User: How can a helical minibinder meet a surface where oily side chains lie among positively charged arginines? My target is a type II toxin-antitoxin system RelE/ParE family toxin from Actinomycetes.

Target: MGERYEIELEAEVQQWLDSLPPADYLRVMKLADFLADHAETLGEPQTRHLGGKLRELRFSLHRREQRITYWLAPARRIVMLTVFHKTRMRETAEVDRAHAAQQRCEAKHRPANSHEIYDRNVKEEEL

Starting binder: LSPAVREALARLIFDGQMAGEALGDLLSFLGEMNQYFAGASEEKQQEYLYDYEDISKAFRENLEAFQQAIKNFEEAMRQ

A model of the two together, with the target as the first chain:
């Protein structure tokens, strides 16, 4: 029944996650981990449908609203496509960019490289 | 526990954690606003007001989800 999905990261999201301070990284990974276990049922406020197969994960870091776009790919995979911080002026362009990324991802028919959500080495002193 | 109760409990814990994080973000922001708003430029004051709207909305949404998760858990326990 409710089986866990595997998280796969496009390069943009991987690079962004690698750039985060350790505490921020762990906050994002908690949300992503819950999404992996509840991918089909997790809804607002943490996720939103963006049309077609595209969804977004919604969260705040340091008072800035962040969005990670993703889709539920065959074989119980969550593929995280793009990341952006929400602004009042550019959200439409970011959603359009994410749709294009989803379509390219699906058209390739390749398994995306798996990257464990908590794979990053985080020292306790950095928290 | 039944499967329905286990799912409701997992959701309650998660929504509680999200609401707690959102509250912490709001309180941190309010502290900053309390300290710096009155002395800030008009442009910065407007940024504070926009940020307040976004942060408080995020908190309220997470709080509503947590409150609903409490009700759902209690309903599941009564079944």
């Amino acid at each position: 029944m409710g089986e866990r999905y595997e998280i796969e990261l496009e390069a943009e999201v991987q690079q962004w996650l690698d750039s985060l301070p350790p505490a921020d990284y762990l906050r994002v990974m908690k949300l992503a981990d819950f999404l992996a276990d509840h991918a089909e049922t997790l809804g607002e406020p943490q996720t939103r449908h963006l049309g077609g197969k595209l969804r977004e994960l919604r969260f705040s870091l340091h008072r800035r609203e962040q969005r990670i776009t993703y889709w539920l790919a065959p074989a119980r995979r969550i593929v995280m496509l793009t990341v952006f911080h929400k602004t009042r002026m550019r959200e439409t362009a970011e959603v359009d960019r994410a749709h294009a990324a989803q379509q390219r991802c699906e058209a390739k028919h390749r398994p995306a490289n798996s990257h464990e959500i908590y794979d990053r080495n985080v020292k306790e002193e950095e928290l | 526990l039944s499967p329905a109760v286990r799912e409701a409990l997992a959701r309650l814990i998660f929504d509680g954690q999200m609401a707690g994080e959102a509250l912490g973000d709001l309180l941190s922001f309010l502290g900053e606003m309390n300290q710096y708003f009155a002395g800030a430029s008009e442009e910065k004051q407007q940024e504070y007001l926009y940020d307040y709207e976004d942060i408080s909305k995020a908190f309220r949404e997470n709080l509503e989800a947590f409150q609903q998760a409490i009700k759902n858990f209690e309903e599941a326990m009564r079944q």

Reply: It has to cover nonpolar surface without stripping water from charged groups that then find no partner. The structures here are predicted and the binding changes calculated from them, so neither is measured. Each round is compared with the parent sequence, meaning the best design so far.

User: What does A10G do? Binder A10, in the first helix, only grazes target F34.

Reply: The modelled interaction is essentially unchanged, and the parent sequence stays. Glycine grazes F34 too, suggesting that the alanine methyl adds little.

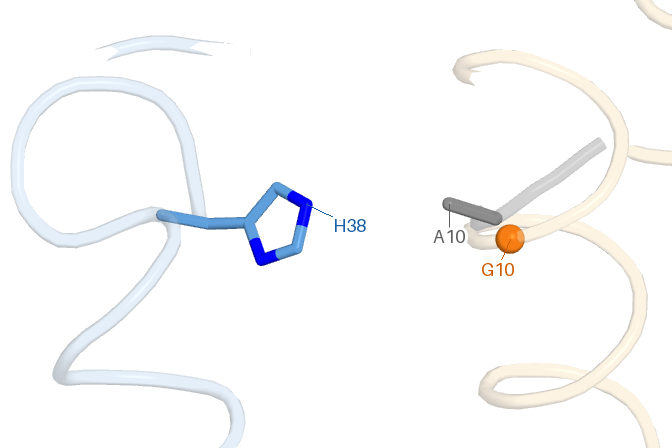
Binder A10G near target H38, with the old side chain in gray, the new in orange and target residues in blue. Only one of the repeated predictions is pictured each time, with dashes for its possible hydrogen bonds; a bond that most other predictions lack is treated as absent in the text.

User: And M18N? The methionine lightly touches target K30, L31 and Q46.

Reply: It is expected to neither help nor hurt, so M18 remains. Asparagine still brushes L31 and Q46. Binder E21 and D25 lose salt bridges to target K30 and R27, while binder D25 and S28 gain contacts with target R63, perhaps compensating.

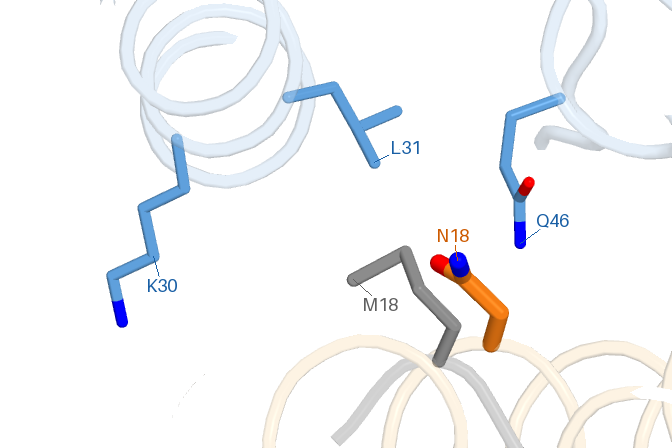
Binder M18N with target K30, L31 and Q46.

User: What about A10M with A65L? Binder A10 skims target F34, and A65, in the second helix, rests against target P45.

Reply: The modelled interaction gets weaker, and both are dropped. The binder has no reliably predicted placement, so there are no contacts to interpret. Added bulk may crowd the interface, but neither substitution can be singled out.

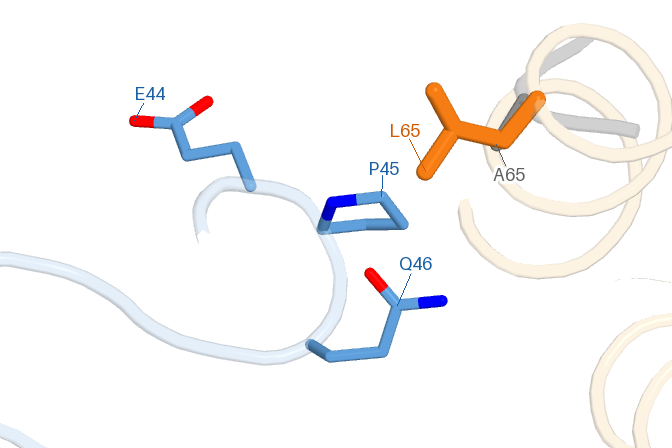
Binder A65L with target E44, P45 and Q46.

User: Suppose D15K and D54Q come together. Binder D15, in the first helix, just reaches target Q46; D54, in the second, forms a salt bridge with target R88.

Reply: The pair is expected to help, and both enter the parent sequence. K15 hydrogen-bonds to target Q46, while Q54 gives up the bridge and only brushes target E65. Binder N62 also gains a hydrogen bond to target Q46, and binder M18 settles against target K30. Lysine's reach and ability to donate hydrogen bonds may suit this loop, though the two effects cannot be separated.

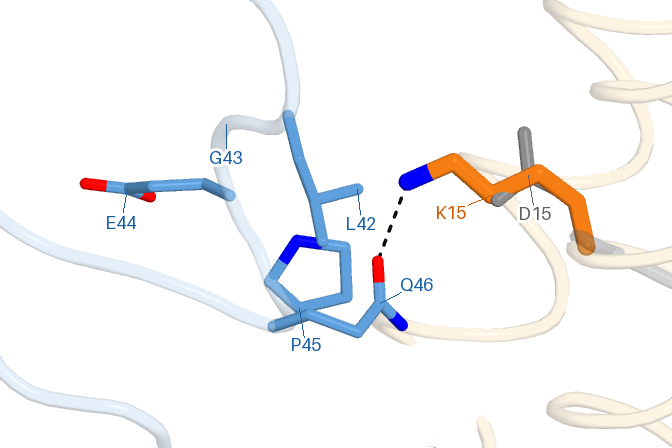
Binder D15K with the target loop from L42 to Q46.

User: How does E32Q fare? This first-helix glutamate has a salt bridge with target R63.

Reply: Predicted binding holds steady, so E32 stays. Glutamine lies against R63 and hydrogen-bonds to it, and binder Y50 picks up target T87. A neutral polar partner apparently serves about as well as a charged one here.

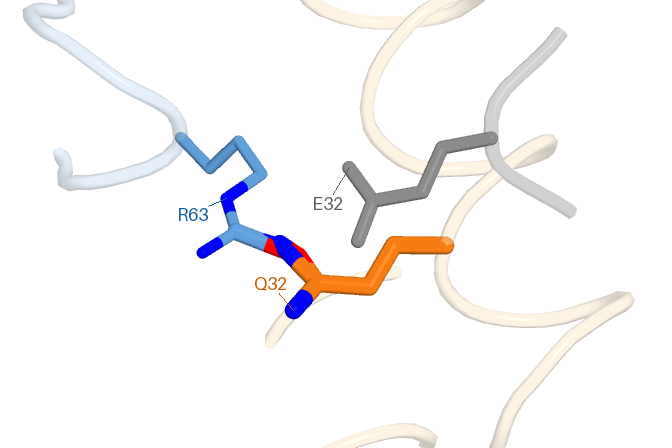
Binder E32Q with target R63.

User: What happens with R11M? In the current parent sequence, this first-helix arginine leans on target H38 and hydrogen-bonds to target T41.

Reply: The modelled interaction gets stronger, and M11 is carried forward. It nestles against target F34, H38 and L42, a largely nonpolar patch that probably suits a flexible, uncharged chain better than arginine. Binder F14 now reaches L42 too, and binder E7 and K15 gain hydrogen bonds to target T41 and the target E44 backbone, respectively. These gains seem to outweigh the contacts lost between binder M18 and target K30, and between binder E21 and target R27 and K30.

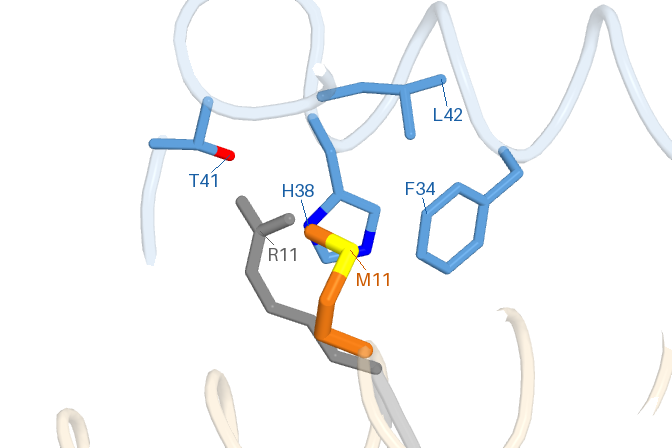
Binder R11M with target F34, H38, T41 and L42.

User: Farther along that helix, F29 lies against target R63. What does F29L bring?

Reply: This substitution is expected to help and joins the parent sequence. Leucine keeps the R63 contact, while binder D25 now rests against R63 and hydrogen-bonds to target S60. Arginine has a nonpolar stem, and a smaller aliphatic neighbor may cover it while letting nearby polar groups approach.

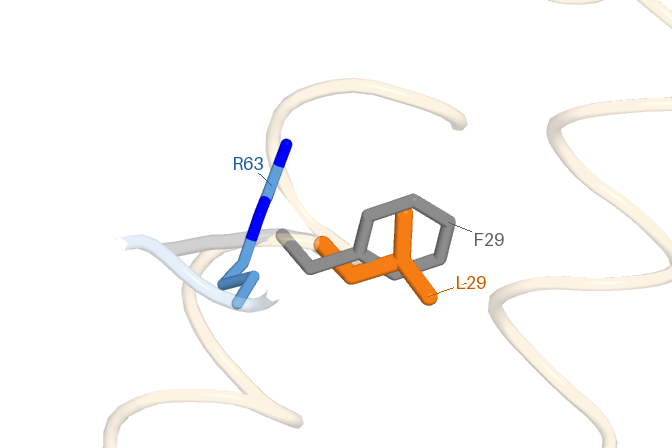
Binder F29L with target R63.

User: And E7D? Binder E7, early in the first helix, hydrogen-bonds to target H38 and T41.

Reply: There is little change in the modelled interaction, and E7 is retained. The shorter aspartate makes no lasting target contact, so those hydrogen bonds probably contribute little, perhaps because water competes for them.

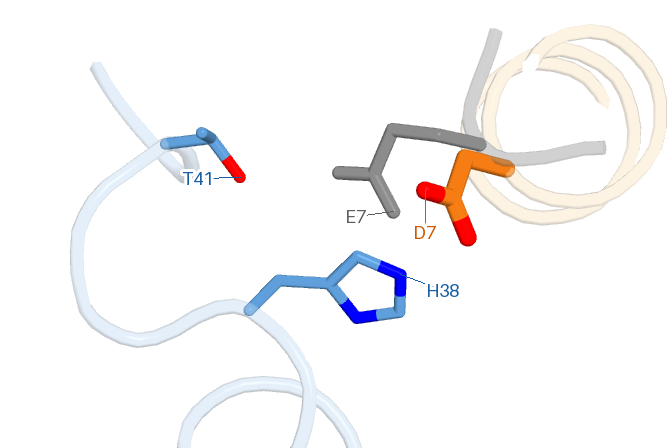
Binder E7D with target H38 and T41.

User: Binder F14 sits in the first helix against target L31, F34, L42 and Q46. What about F14W?

Reply: Tryptophan is expected to hurt, so F14 stays. The new ring contacts target K30, L31 and F34 but loses L42 and Q46. It may be too large to sit where phenylalanine does, so the extra nonpolar surface comes at the cost of fit.

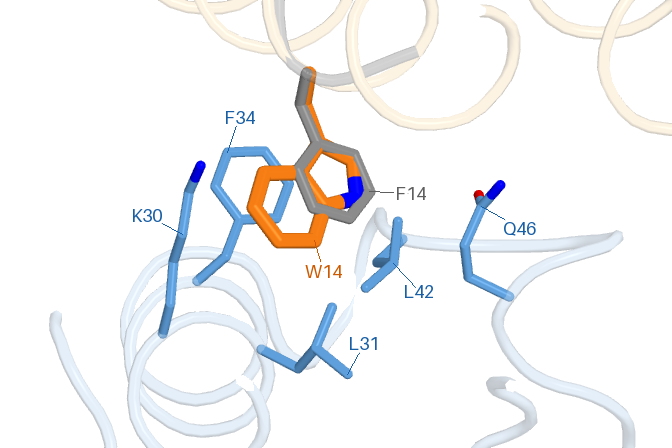
Binder F14W with target K30, L31, F34, L42 and Q46.

User: What follows from D51P? This second-helix aspartate forms a salt bridge with target R64.

Reply: The modelled interaction stays about level, and the parent sequence keeps D51. Proline has no persistent target contact, and binder S28 loses its backbone hydrogen bond with target R63. Proline also tends to disturb helices, so the contacts do not explain this tolerance.

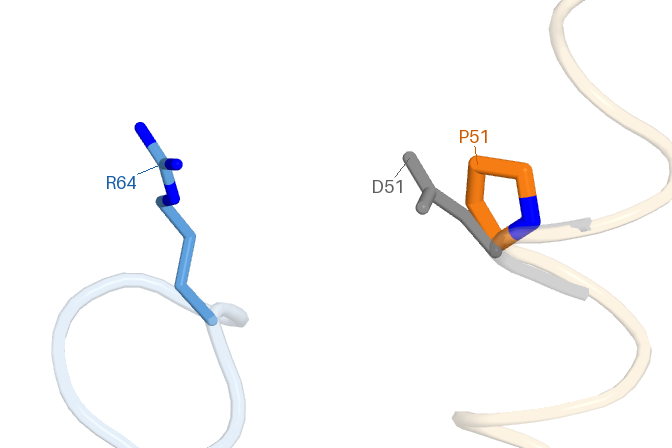
Binder D51P with target R64.

User: How about L1M, in the binder's opening loop, where leucine has no stable contact with the target?

Reply: No real effect on binding is predicted, and L1 remains. Methionine finds no steady partner either, presumably because this end lies outside the interface.

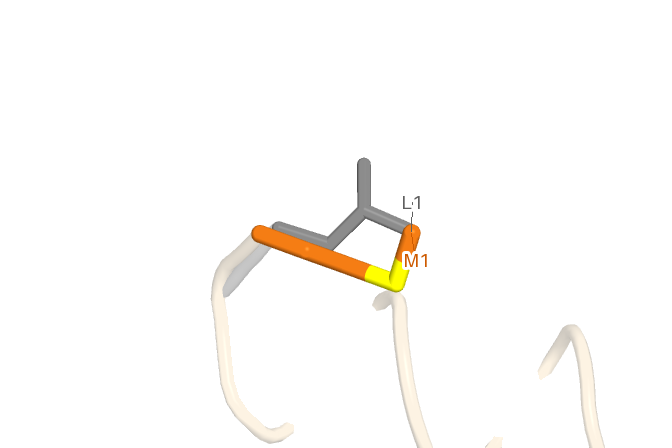
Binder L1M, with no target residue near enough to draw.

User: Take D51E with A65T. Binder D51 pairs with target R64, and A65 now only grazes target E44 and P45.

Reply: Together they leave the modelled interaction much as it is, and neither is adopted. E51 forms a salt bridge with target R63 instead, and T65 rests on P45. Binder E7 loses its hydrogen bond to target T41, and binder M11 its contact with target L42, so gains and losses may cancel.

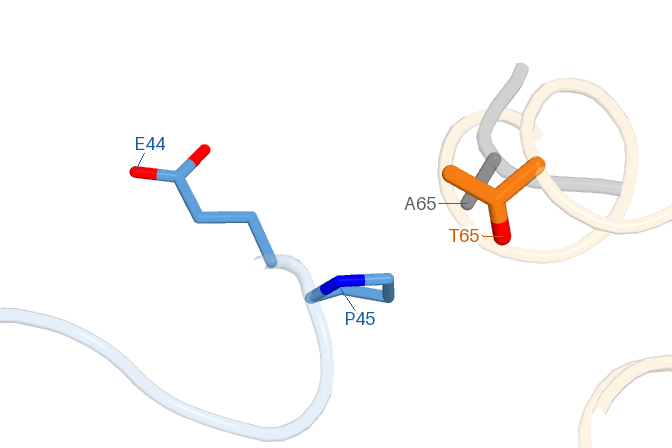
Binder A65T with target E44 and P45.

User: What does L29Y do to the binder position beside target R63?

Reply: It makes the modelled interaction weaker, so leucine is kept. Tyrosine still lies against R63, but two hydrogen bonds disappear: binder D25 to target S60, and the backbone bond between binder S28 and R63. Both aromatic residues fare worse than leucine here, suggesting that a bulky ring hinders the neighboring polar contacts.

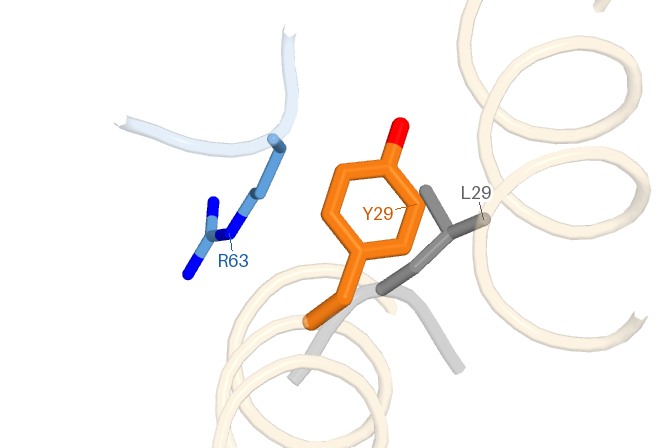
Binder L29Y with target R63.

User: Consider D25N with Y50R. Binder D25 hydrogen-bonds to target S60 and touches R63. Binder Y50, in the second helix, lies along target R88 and hydrogen-bonds to its backbone.

Reply: The pair is expected to make little difference and is not carried forward. N25 preserves both contacts, so they apparently need no negative charge. R50 has no consistent target contact. The tyrosine may be dispensable, or N25 may offset its loss.

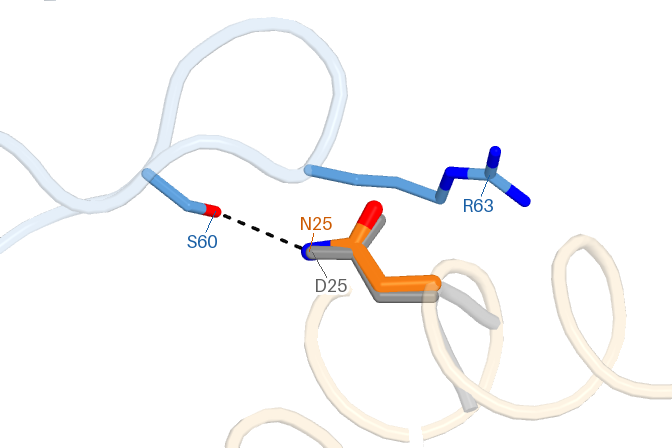
Binder D25N with target S60 and R63.

User: And N62I? This second-helix asparagine hydrogen-bonds to target Q46.

Reply: Modelled binding is about as strong as before, so N62 stays. Isoleucine sits against target P45 instead, and binder S28 loses its backbone hydrogen bond with target R63. The new nonpolar contact may roughly repay the polar losses.

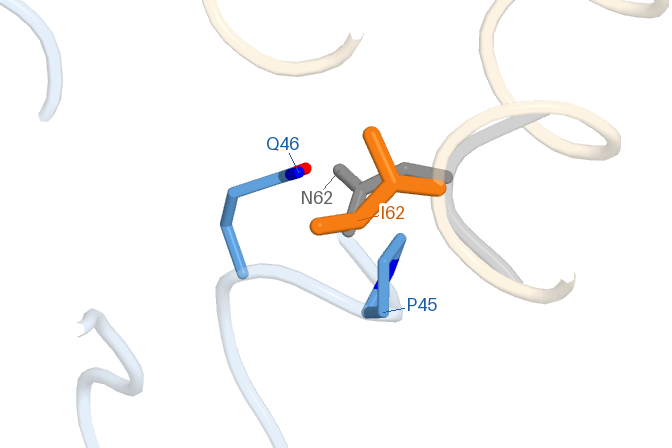
Binder N62I with target P45 and Q46.

User: The binder's own Q46, in its second helix, lightly touches target R88. What about Q46K?

Reply: The modelled interaction hardly moves, and the substitution is left out. Lysine also just skims R88, probably too loosely for the like charges to matter.

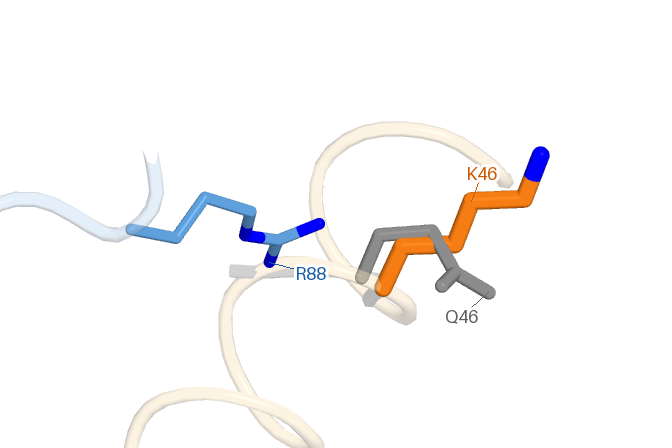
Binder Q46K with target R88.

User: Which design comes out best overall?

Reply: The one carrying R11M, D15K, F29L and D54Q, whose modelled interaction is far stronger than the starting binder's and whose interface is confidently predicted.

Its sequence: LSPAVREALAMLIFKGQMAGEALGDLLSLLGEMNQYFAGASEEKQQEYLYDYEQISKAFRENLEAFQQAIKNFEEAMRQ

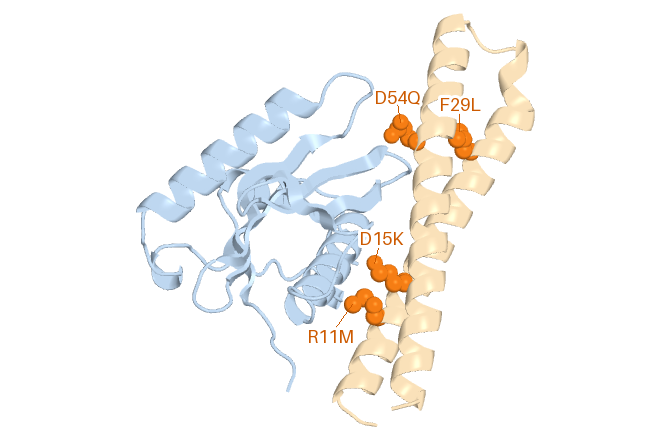
The final complex, with the target in pale blue, the binder in pale orange and side chains that differ from the start as orange spheres.

User: So what does this target want from a binder?

Reply: The predictions favor a first helix with well-fitted nonpolar side chains. Binder M11 and F14, supported by M18, cover the patch around target L31, F34 and L42, and a compact leucine at binder position 29 meets target R63.

Polar partners surround these contacts. Binder K15 donates hydrogen bonds to target Q46 and the E44 backbone, although its predicted benefit is seen only together with D54Q. Binder D25, S28 and E32 gather around target S60 and R63, and neutral amides at 25 or 32 keep contact there. Binder E21 and E61 supply acids for target R27 and R58, but their importance is untested. The polar contacts at binder positions 7, 51 and 62 appear more negotiable.

The predictions argue against tryptophan at 14, aromatic rings at 29, a return to arginine at 11, and the combination of methionine at 10 with leucine at 65. At this site they favor side chains that fit over ones that are simply larger.